The target is a SpoVT-AbrB domain-containing protein from Paenibacillus.

Target sequence: MQKKKYIRSLDEIGRFVLPKQLRKELHLGEKQMLEVFSDGERIIIEKYDNLEPCLVTGESTKANHTFAFGNGTVTLSPEGLEKLIEELSEYKKSHSDD

Starting nanobody (VHH) sequence: QVQLQESGGGLVQPGGSLRLSCAASGFTVGDSLMTWVRQAPEKGLEWVSTILPESGTTYYKDSVKGRFTVSRDNAKNTLYLQMNSLKPEDAAQYYCAALKFDRSIPAIYRGQGTQVTVSS

All structures and changes in binding were predicted by computation, and none was confirmed by measurement.

The first variant changed S to D at position 55 of the binder (numbered sequentially along each chain), and was predicted to come out behind the parent sequence. In CDR2, S55 had hydrogen-bonded to target E87 through both backbone and side chain. The variant could not be placed reliably, but aspartate would probably repel that glutamate.

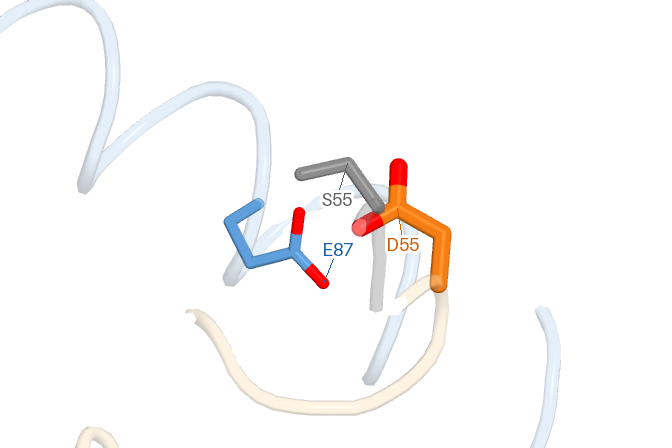
S to D at position 55 beside target E87, with the old side chain gray, the new one orange and target residues blue. The close-ups each come from a single predicted structure, whose polar contacts are dashed; the description keeps to bonds found in a majority of the models.

S to Q at position 55: a worse binder in the prediction. Its contacts were uncertain. Glutamine is neutral and can donate hydrogen bonds, but it may have been too long to meet target E87 as the short serine did.

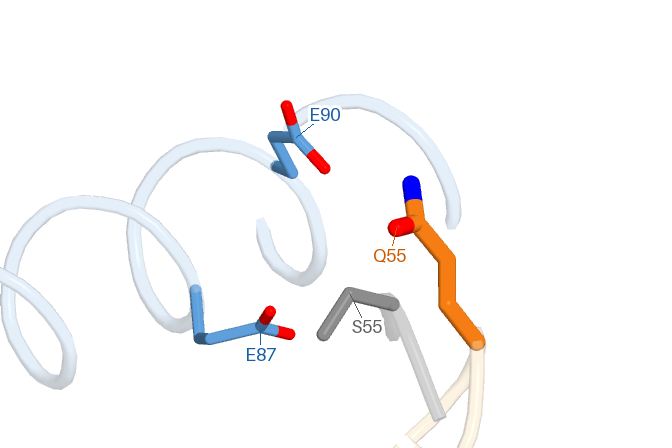
S to Q at position 55, with target E87 and E90.

For predicted binding, F to R at position 101 was harmful. This CDR3 phenylalanine had rested against L84, E87, L88 and Y91 on a target helix. No dependable pose emerged for the variant. Although arginine could in principle pair with E87, its charge likely suited the leucines poorly.

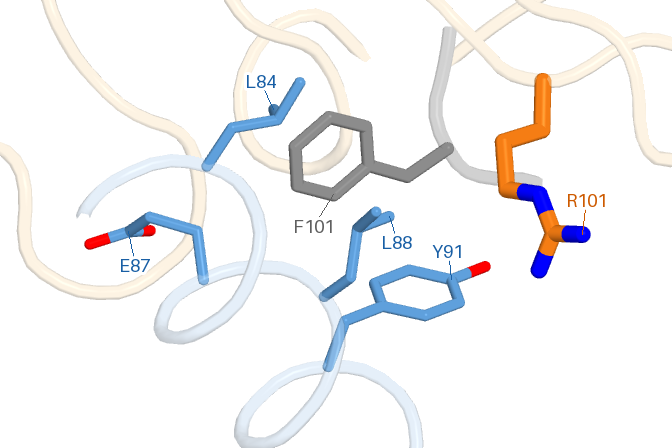
F to R at position 101, overlaid on the parent pose, with target L84, E87, L88 and Y91.

Modeling suggested that, with L to Y at position 52, the binder lost a great deal of affinity. L52 in CDR2 had lain against target E87. The new contacts could not be established, though a large, rigid ring may not have fitted so close to the helix.

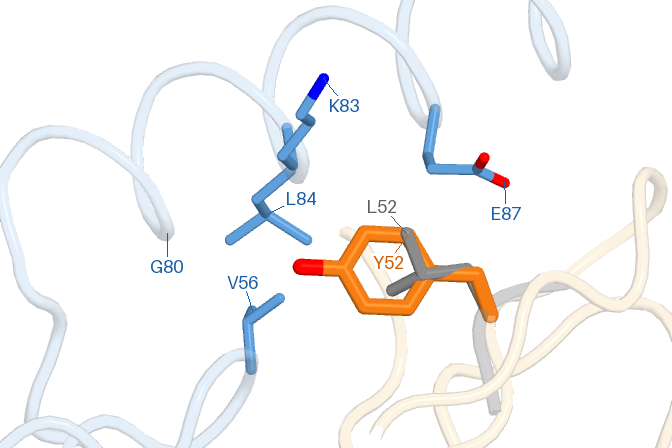
L to Y at position 52, overlaid on the parent pose, with target V56, K83, L84 and E87.

With E to P at position 54, the interface was predicted to bind worse. E54 in CDR2 had touched target E87, E90 and Y91, with a hydrogen bond to S94 and another from its backbone to E87. The variant's placement was unclear, but proline lacks a backbone NH and would plausibly forfeit the bond to E87.

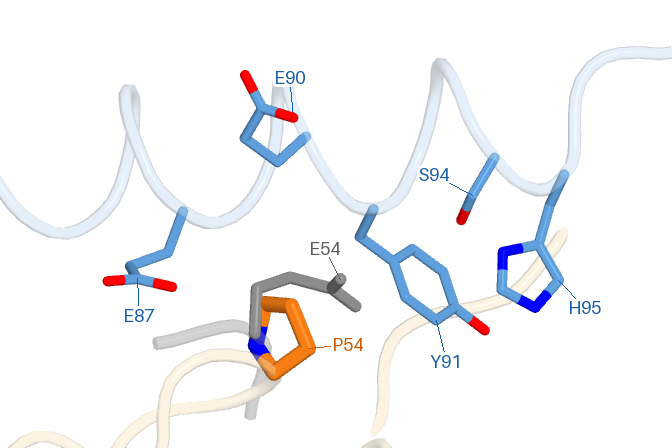
E to P at position 54, with target E87, E90, Y91 and S94.

The variant with L to S at position 52 was built from the parent sequence and was computed to be the weaker binder. It gave no trustworthy pose. Small, polar serine probably could not replace leucine's packing against target E87, suggesting that too little side chain was a problem here as well as too much.

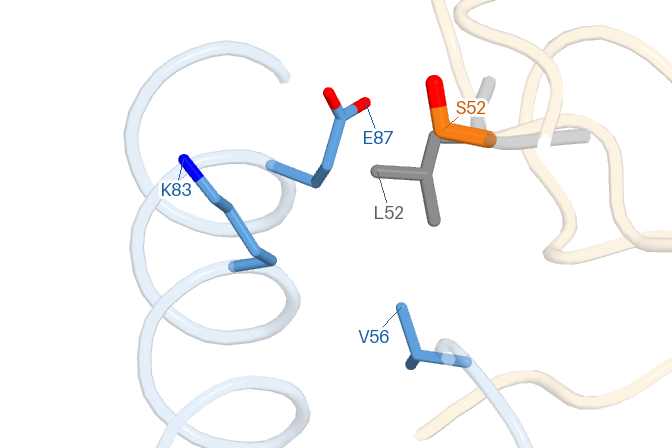
L to S at position 52, overlaid on the parent pose, with target V56, K83 and E87.

E to T at position 54 was expected to come out about level with the parent sequence. Threonine kept the backbone bond to target E87 and the contact with E90, and added a second hydrogen bond to E87. That may have offset the lost contacts with Y91 and S94. The edit was not kept.

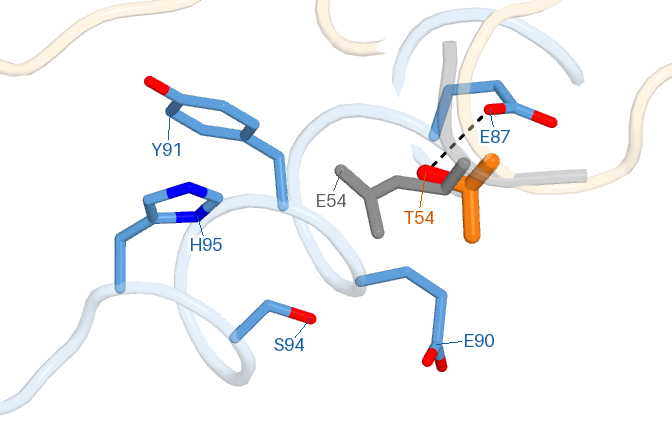
E to T at position 54, with target E87, E90, Y91 and S94.

F to D at position 101: a worse binder, as modeled. The complex was too uncertain to read contacts from. Aspartate removed the ring that had covered target L84, L88 and Y91 and would bring a like charge near E87. With both charges disfavored, the site appeared to need a hydrophobic side chain.

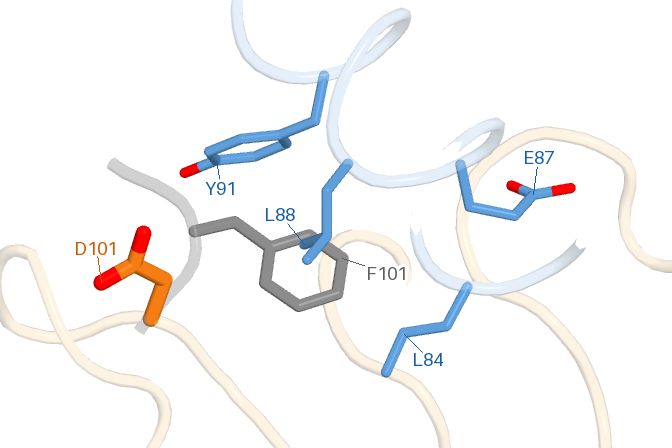
F to D at position 101, with target L84, E87, L88 and Y91.

P to Y at position 53 was detrimental to predicted binding. The proline had sat against target E87, and the variant had no well-defined pose. Tyrosine may have crowded the helix or loosened the CDR2 turn that presented the neighboring hydrogen bonds.

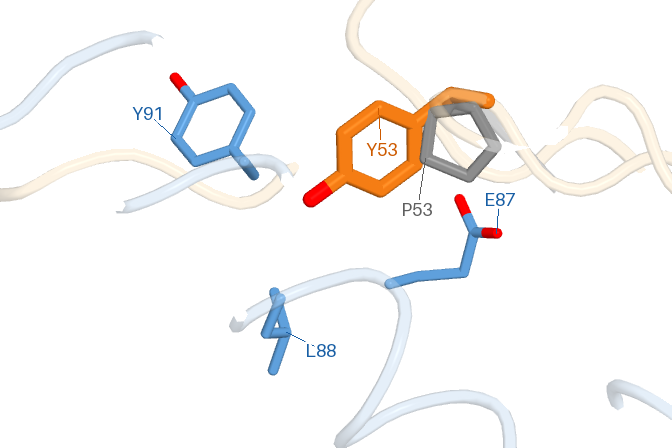
P to Y at position 53, with target E87, L88 and Y91.

Modeling suggested that, with I to M at position 108, the binder gained affinity. Both versions of this CDR3 residue packed against target L55 and V74 and made a backbone hydrogen bond to N71, so the contacts did not explain the gain. Flexible, unbranched methionine may simply have fitted more comfortably. This variant became the parent sequence.

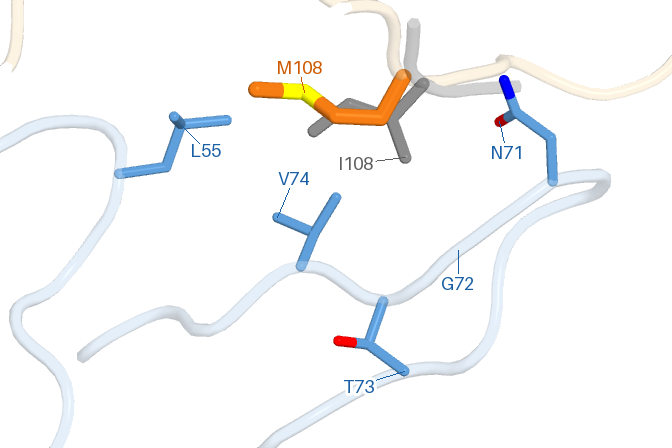
I to M at position 108, with target L55, N71 and V74.

With Y to D at position 59, the modeled interface bound worse. The CDR2 tyrosine had covered V56 and T57 on a target loop, whereas aspartate only grazed T57. The short, charged side chain probably left too much of that surface uncovered.

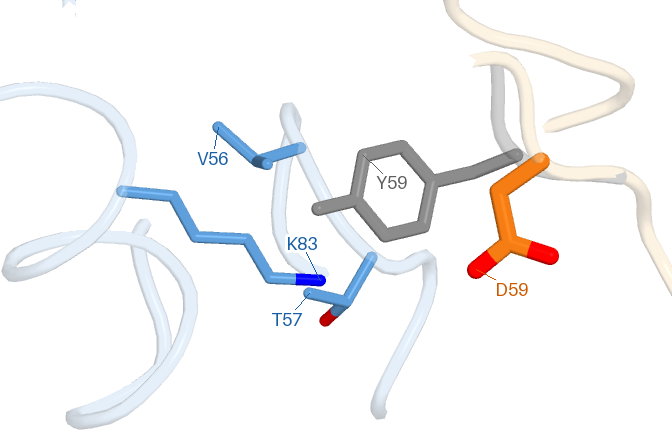
Y to D at position 59, with target V56, T57 and K83.

The variant with D to S at position 31 was predicted to be neither clearly stronger nor weaker than the parent sequence. D31 in CDR1 had leaned on target Y91, which serine hardly reached. That contact seemed to contribute little, and the aspartate stayed.

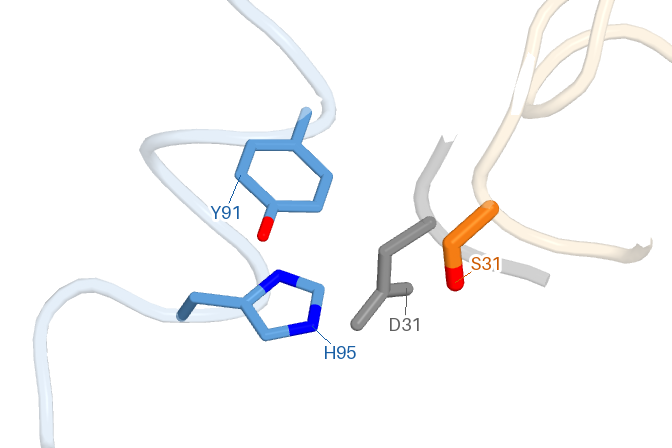
D to S at position 31, with target Y91 and H95.

E to V at position 54 was predicted to come out ahead of the parent sequence. Like glutamate in this parent, valine made a backbone bond to target E87 and packed against E87, E90 and Y91. With the contacts unchanged, the benefit may have come from replacing a negative charge near two glutamates with nonpolar surface. Charge removal alone seemed insufficient, since threonine had been neutral in the earlier parent. The edit was carried forward.

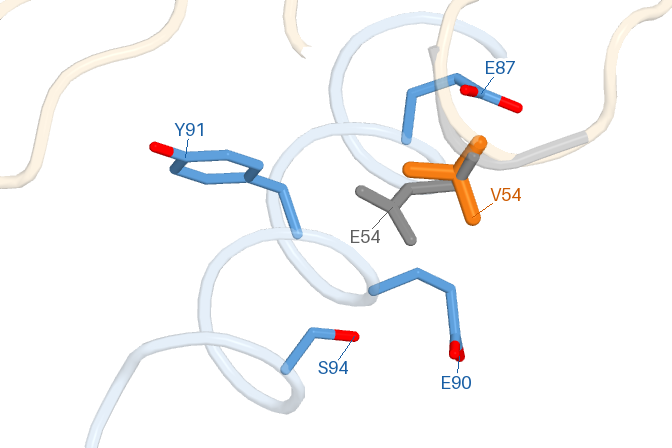
E to V at position 54, with target E87, E90 and Y91.

A to G at position 107: a better binder by prediction. In CDR3, alanine had only brushed target N71, and glycine made similarly faint contact with F69, G70 and N71. Elsewhere, binder D31 gained a hydrogen bond to target H95, and binder L99 and F101 reached target V74 and F69, respectively. Binder V54 and F101 stopped packing against target E87, and binder P106 left target F69. Glycine's flexibility may have let the loop resettle. The edit joined the parent sequence.

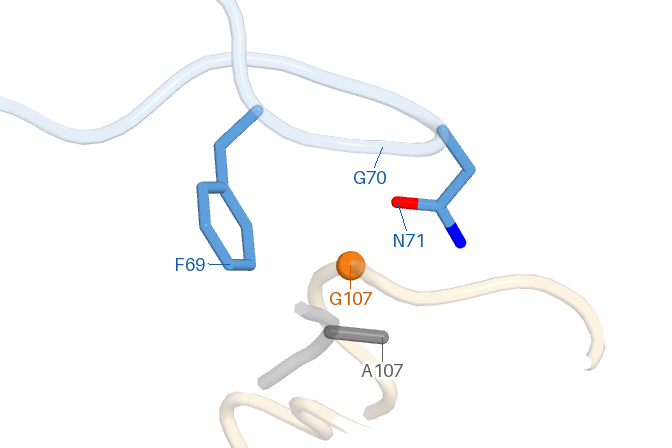
A to G at position 107, with target F69, G70 and N71.

For predicted binding, L to V at position 33 was essentially inconsequential. Either side chain at this CDR1 position touched target L55, so the smaller one apparently sufficed. Binder P106 also regained contact with target F69, without evident benefit. The parent sequence kept leucine.

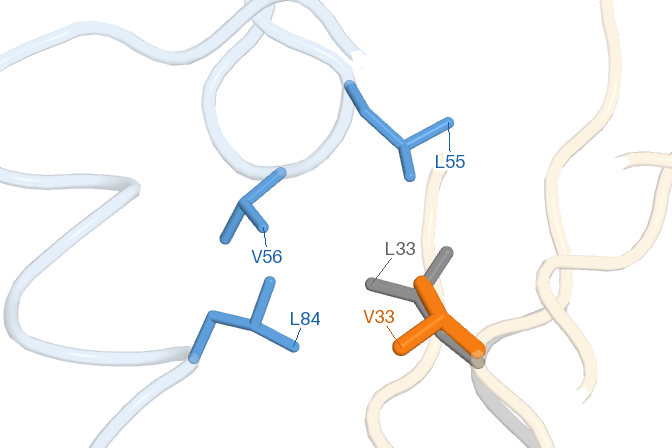
L to V at position 33, with target L55, V56 and L84.

Modeling suggested that, with L to R at position 52, the binder lost affinity sharply. Leucine had been nestled against target V56 and E87, and the variant could not be positioned with confidence. Any attraction to E87 was probably outweighed by the difficulty of fitting a long, charged side chain there.

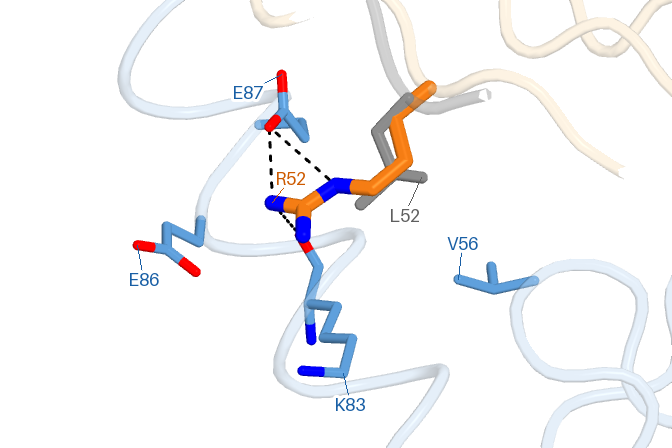
L to R at position 52, with target V56, K83, E86 and E87.

The best design combined E to V at position 54, A to G at position 107 and I to M at position 108. It was predicted to bind far better than the starting nanobody, with moderate confidence in the modeled interface.

Final sequence: QVQLQESGGGLVQPGGSLRLSCAASGFTVGDSLMTWVRQAPEKGLEWVSTILPVSGTTYYKDSVKGRFTVSRDNAKNTLYLQMNSLKPEDAAQYYCAALKFDRSIPGMYRGQGTQVTVSS

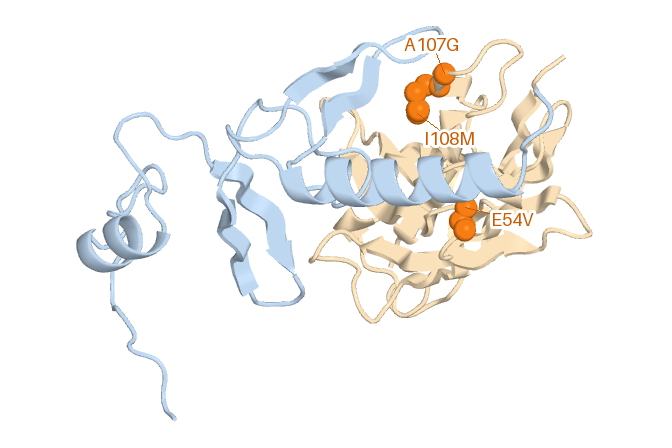
The whole final complex, with the target pale blue, the binder pale orange and side chains that differ from the start as orange spheres.

Overall, the predictions favored a binder that covered the target's loop around L55 and its helix from L84 to Y91 with largely nonpolar side chains. Binder L33, T35, W47, T50, L99 and M108 surrounded target L55, although positions 35, 47, 50 and 99 were never varied. Leucine or valine served at position 33, methionine was preferred to isoleucine at 108, and glycine to alanine at 107. The aromatic rings of binder Y59, over target V56 and T57, and binder F101, over target F69, L84, L88 and Y91, outperformed every charged replacement tried.

Around target E87, the predictions favored a compact CDR2 with its backbone hydrogen bonds intact: a medium-sized hydrophobic leucine at 52, proline at 53, a small nonpolar valine at 54 and a short hydrogen-bonding serine at 55. They argued against tyrosine at 53, proline at 54, acidic or longer side chains at 55 and serine at 52, and most strongly against bulky tyrosine or arginine at 52.